# Mutating a nanobody against a Thermococcus HTH asnC-type protein

One arginine on a helix of the target meets two loops of the starting nanobody at once, through packing, a hydrogen bond and a salt bridge. The target is an HTH asnC-type domain-containing protein from Thermococcus.

Target sequence: MPGIDEKDREILRILRKEGRITLTELGKRVGLSPASVKNRVEKLEKLGAIRGYSAIVDPAFLDEYVQAFFELKLAIDDHTIDPILRRIARLEEVQSLYRRSGERQILVRASFHDTDEVKAFAGRLKRFFGKNLERVEVTLIIDTFKENWVSGEGKRR

Starting nanobody: EVQLVESGGGLVQPGGSLTLSCAASGFDITPYGMAWYRQAPGKKRELVAGIYPLGDTEYMDSVKGRFTISRDNAKNSVYLQMNSLRAEDTAVYYCATDYDDDPDDYNVWGQGTLVTVSS

Numbering runs sequentially along each chain, not by an antibody scheme. All structures and effects here come from computation rather than experiment.

That arginine is Arg87. The binder's Pro31 and Tyr32 in CDR1 lie against it, and Asp98 in CDR3 pairs with its charge. CDR2 covers the target's Ile81, Ile84 and much of the stretch from Arg127 to Asn132. Each trial mutates the best design so far, called the working design.

## Trial 1: P53I

The P53I mutant is predicted to be strongly affinity-reducing. Pro53 in CDR2 rests on the target's Ile84 and Phe128, and with isoleucine there the binder cannot be placed reliably. Isoleucine is also nonpolar, so proline's compact ring or its restraint of the backbone probably matters. Pro53 stays.

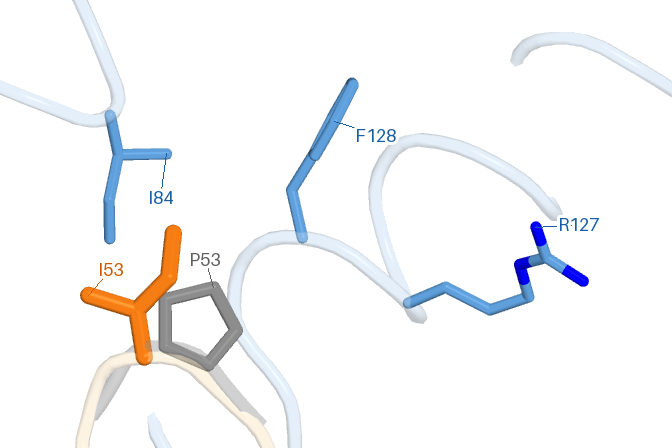
P53I beside target Ile84, Arg127 and Phe128, with the old side chain gray, the new one orange and target residues blue. Dashes in these pictures mark polar contacts in a single prediction; the text counts only contacts that most of the models share.

## Trial 2: Y32D

For Y32D, the computed verdict is a large loss. The binder's Tyr32 leans on target Arg87 and hydrogen-bonds to Arg90, whereas the aspartate variant yields no trustworthy complex. An acid looks attractive beside two arginines, but it plausibly lacks tyrosine's reach and flat packing surface. Tyr32 is kept.

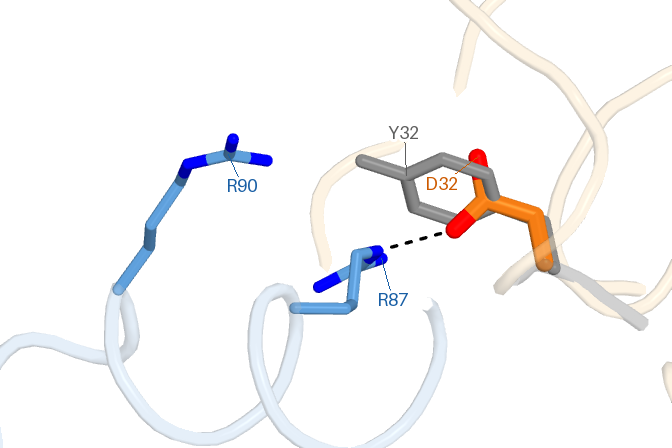
Y32D with target Arg87 and Arg90.

## Trial 3: P103Y

Predicted affinity following P103Y turns out much higher. This CDR3 position only grazes the target's Arg124, both before and after. The new contacts belong to the binder's Asp101, which gains salt bridges to target Arg87 and Arg124. Replacing proline may free the loop to present that acid better. P103Y enters the working design.

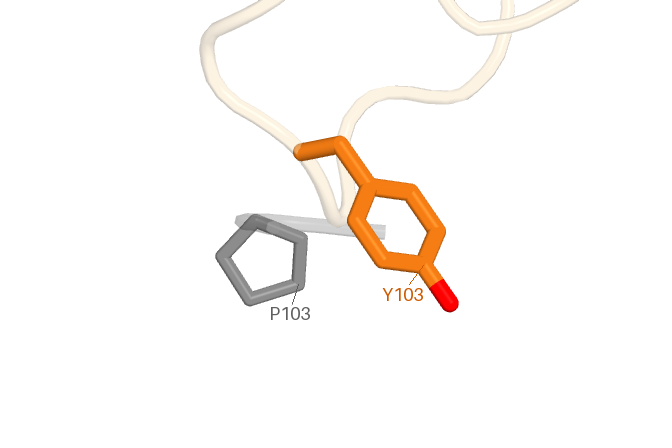
P103Y, with the old binder overlaid on the new pose and no target residue near enough to draw.

## Trial 4: D56Y

In terms of modelled binding, D56Y is a long step backward from the working design. Asp56 in CDR2 touches the target's Lys131 and hydrogen-bonds to its backbone. The variant has no dependable pose, perhaps because a bulky ring cannot reproduce that close polar fit. Asp56 remains.

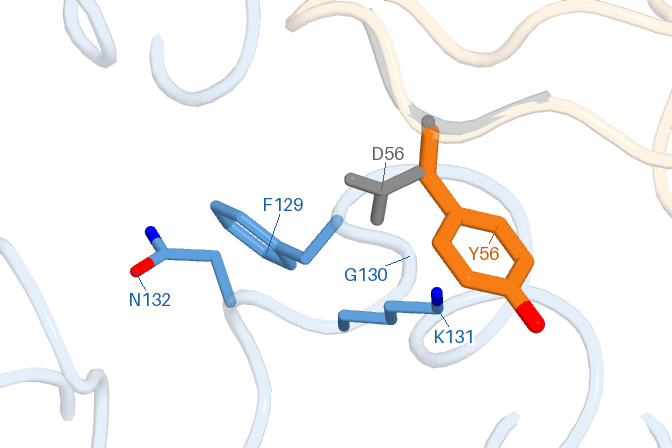
D56Y overlaid on the earlier pose, with target Phe129, Gly130, Lys131 and Asn132.

## Trial 5: Y32D

With Tyr103 now present, predicted binding by the Y32D variant trails far behind that of the working design. Again no reliable complex emerges once Tyr32 is taken from the target's Arg87 and Arg90. The altered CDR3 apparently cannot compensate, and the mutation is dropped.

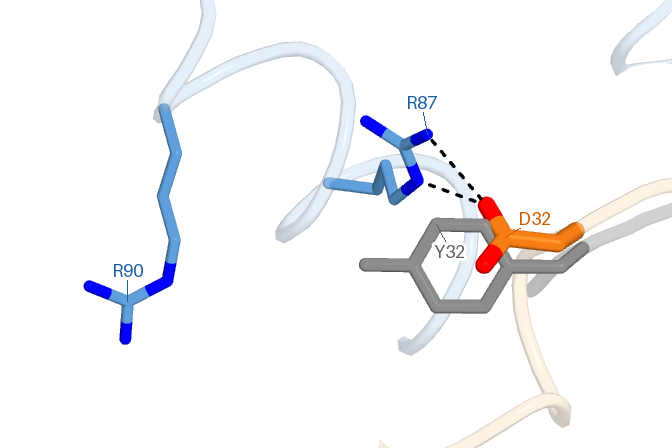
Y32D beside the target's Arg87 and Arg90.

## Trial 6: G33L and Y52K

Given G33L and Y52K together, computed binding rises. In CDR1, Gly33 only brushes target Arg87, while Leu33 reaches the target's Arg127 and Phe128. In CDR2, Lys52 keeps tyrosine's contact with target Arg127 but gives up Gly130, and the binder's Leu54 picks up target Phe129.

Leucine may fill space that glycine leaves empty, although this trial cannot divide the credit. Both mutations are carried forward.

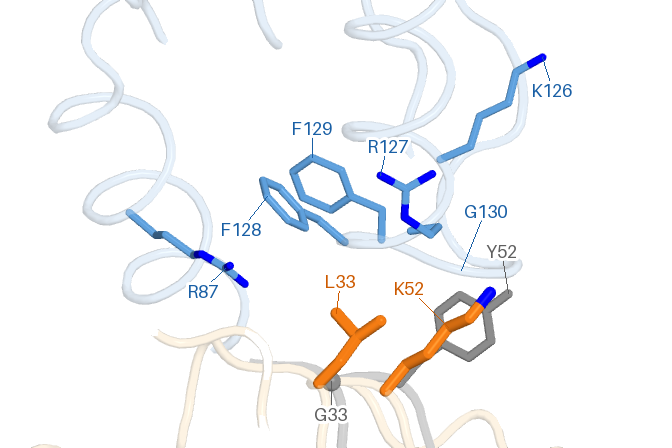
G33L and Y52K among target Arg87 and Lys126 through Gly130.

## Trial 7: D102R

The D102R mutant is classed as affinity-enhancing in the prediction. Neither aspartate nor arginine at this CDR3 position keeps a stable contact with the target, so the contacts do not explain the gain. Arg102 joins the working design.

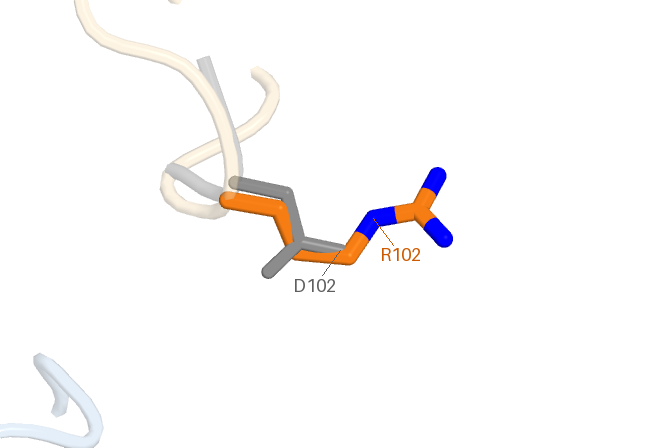
D102R, with no target residue close enough to draw.

## Trial 8: R102Y and Y103D

For R102Y with Y103D, the predicted verdict is a loss. Binder position 102 still has no steady partner. The backbone of Tyr103 by now hydrogen-bonds to target Arg124, but Asp103 only skims that residue, and the binder's Asp104 loses its salt bridge to it. The loop seems to loosen around Arg124, through either mutation or both. Neither is kept.

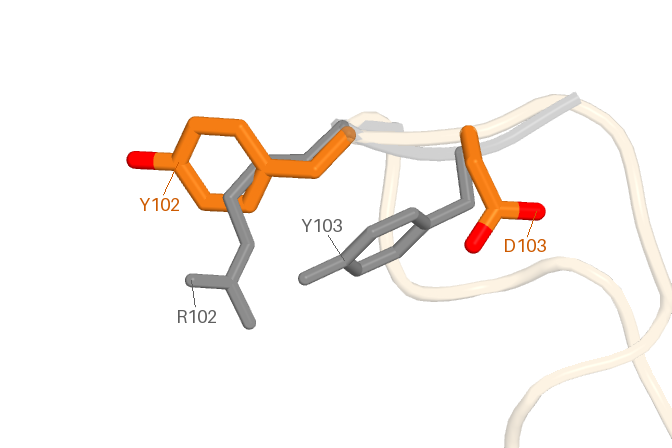
R102Y and Y103D, with no target residue within drawing range.

## Trial 9: L54F and D56G

Modelled affinity following L54F and D56G turns out much lower. Phe54 retains leucine's contacts with target Ile84, Phe129 and Asn132 and adds Ile81. Gly56, however, gives up aspartate's hold on the target's Gly130 and Lys131. Nearby, the binder's Lys52 leaves target Arg127, and its Pro53 leaves target Ile84 and Phe128.

A larger ring, a more flexible backbone or both may unseat CDR2. The working design is unchanged.

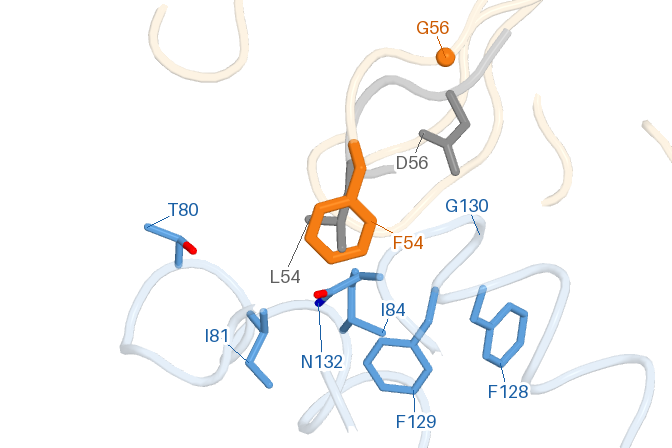
L54F and D56G with target residues including Ile81, Ile84, Phe129, Gly130 and Asn132.

## Trial 10: P31Q and P53V

For predicted binding, P31Q with P53V is a major step back. The binder's Pro31 nestles against target Pro83, Ile84 and Arg87, with a hydrogen bond from its backbone to the arginine, while Pro53 covers target Ile84 and Phe128. The double mutant finds no convincing placement and is discarded. Losing two rigid rings may disturb both loops, but their effects cannot be separated here.

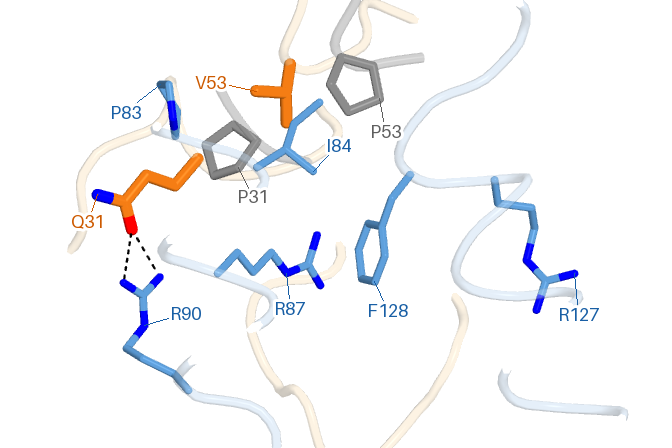
P31Q and P53V with target Pro83, Ile84, Arg87, Arg90, Arg127 and Phe128.

## Trial 11: K52Y and L54F

Computed binding by the K52Y and L54F variant falls far short of the working design's. Tyr52 touches target Arg127 and regains Gly130, and Phe54 again adds target Ile81 to leucine's partners, so the contacts do not account for the loss. Both variants containing Phe54 fare badly, which casts suspicion on the ring without isolating it. Lys52 and Leu54 stay.

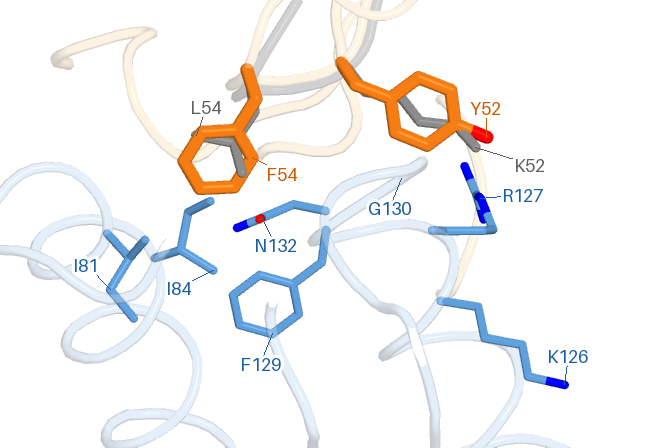
K52Y and L54F with target residues including Ile81, Ile84, Arg127, Phe129 and Gly130.

## Trial 12: D101Y

Given D101Y, expected binding drops sharply. Tyr101 preserves the packing against target Leu91 and the backbone hydrogen bond to target Arg124, but it cannot form aspartate's salt bridges to Arg87 and Arg124. Other links also go: binder Asp56 to target Gly130, binder Tyr103 to target Arg124, and binder Asp104 to target Arg127. The negative charge probably anchors CDR3, and Asp101 is retained.

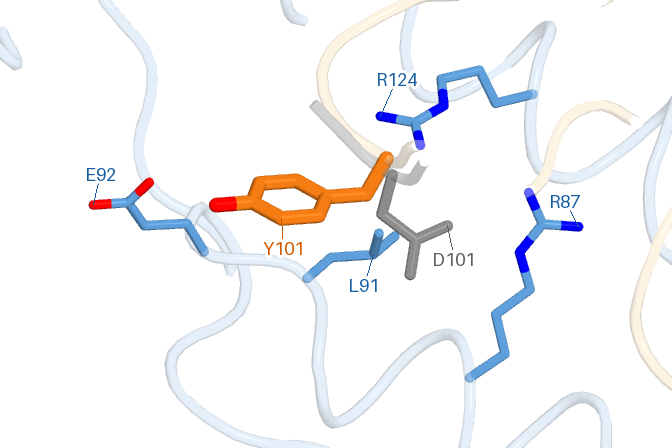
D101Y with target Arg87, Leu91, Glu92 and Arg124.

## Trial 13: L33Y

The L33Y mutant is modelled as strongly affinity-reducing. Leu33 at this stage rests on target Arg127. Tyrosine keeps that contact and hydrogen-bonds to the arginine's backbone, and the binder's Asp98 gains a salt bridge to the same residue.

Meanwhile, the binder's Lys52, Pro53 and Leu54 lose target Arg127, Phe128 and Phe129, respectively. The larger side chain may wedge CDR2 away, costing more than the new bonds repay. Leu33 stays.

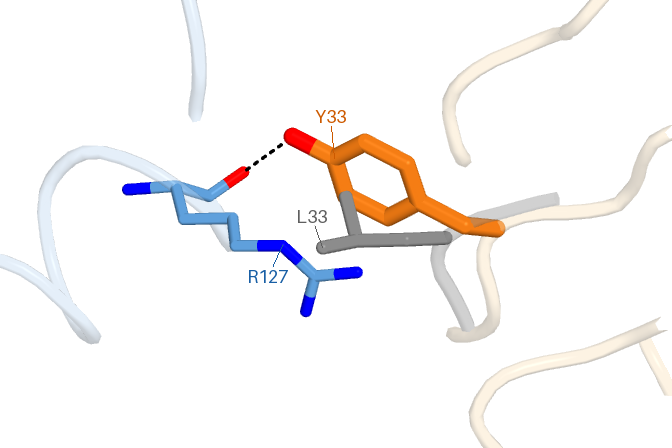
L33Y beside target Arg127.

## Trial 14: P53G

For P53G, the computed verdict is a loss. Glycine has no side chain to lay against the target's Ile84 and Phe128, and it makes no lasting contact. The setback is milder than that of P53I on the starting design, hinting that this spot tolerates a gap better than branched bulk. Pro53 is kept.

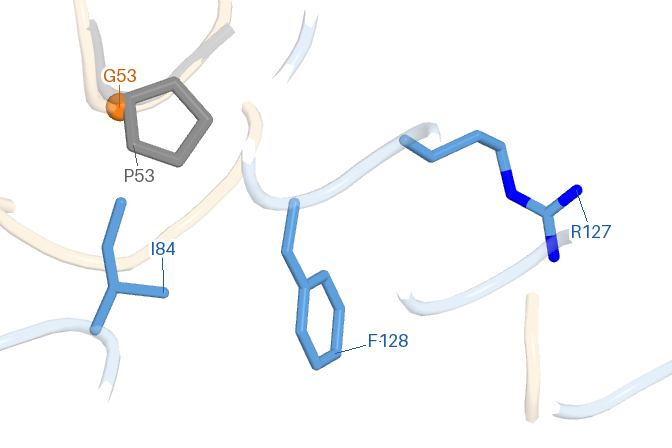
P53G with target Ile84, Arg127 and Phe128.

## Trial 15: L54S

Predicted affinity following L54S turns out far lower. Leu54 sits against the target's Ile84, Phe129 and Asn132, and the serine variant cannot be positioned with confidence. A small polar side chain presumably leaves this largely hydrophobic patch uncovered. Leu54 remains.

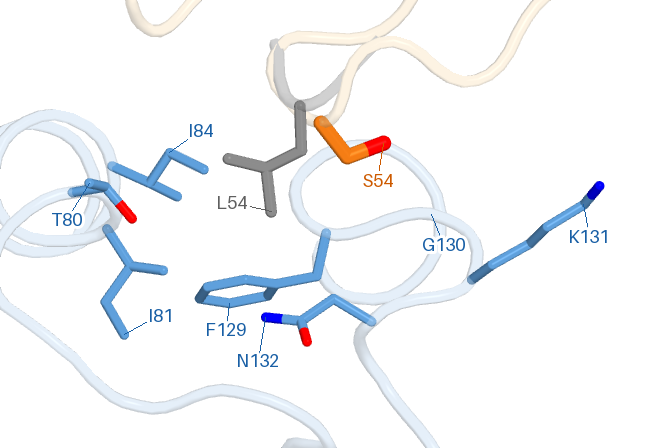
L54S overlaid on the earlier pose, with target residues including Ile81, Ile84, Phe129 and Asn132.

## The final design and what the target wants

The best design overall is the one reached in trial 7, carrying G33L, Y52K, D102R and P103Y. It is predicted to bind far better than the start, and its interface is modelled with confidence.

Final nanobody: EVQLVESGGGLVQPGGSLTLSCAASGFDITPYLMAWYRQAPGKKRELVAGIKPLGDTEYMDSVKGRFTISRDNAKNSVYLQMNSLRAEDTAVYYCATDYDDRYDDYNVWGQGTLVTVSS

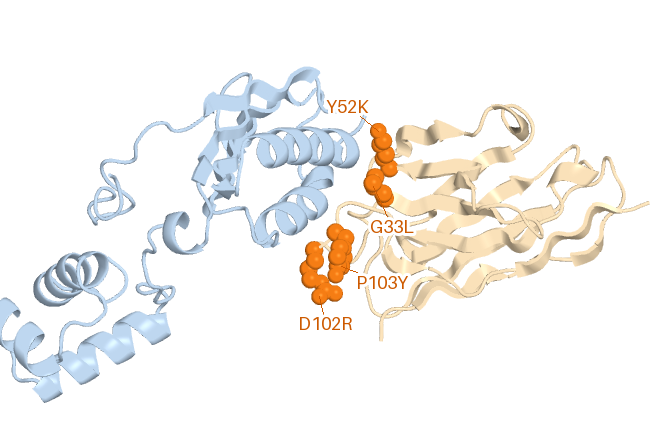
The whole final complex, with the target pale blue, the binder pale orange and side chains that differ from the start as orange spheres.

The predictions favor well-placed acids in CDR3 facing the target's arginines: binder Asp98 with Arg87, Asp101 with Arg87 and Arg124, and Asp104 with Arg124 and Arg127. Tyrosine is preferred to proline at binder position 103, probably through loop shape, and arginine is preferred to aspartate at 102 for reasons the contacts leave open. At binder position 32, tyrosine suits target Arg87 and Arg90 far better than aspartate does.

Over the target's Ile84, Phe128 and Phe129, the predictions favor compact nonpolar side chains, supplied by the binder's Pro31, Pro53 and Leu54, with Asp56 bonding to the backbone of target Lys131 alongside. The binder's Leu33 and Lys52 are favored as a pair against target Arg127.

They argue against tyrosine at binder positions 33, 56 and 101, against replacing Pro53, and against serine or, less certainly, phenylalanine at 54. A mutation that adds contacts can still lower predicted affinity, so check what its neighbors give up.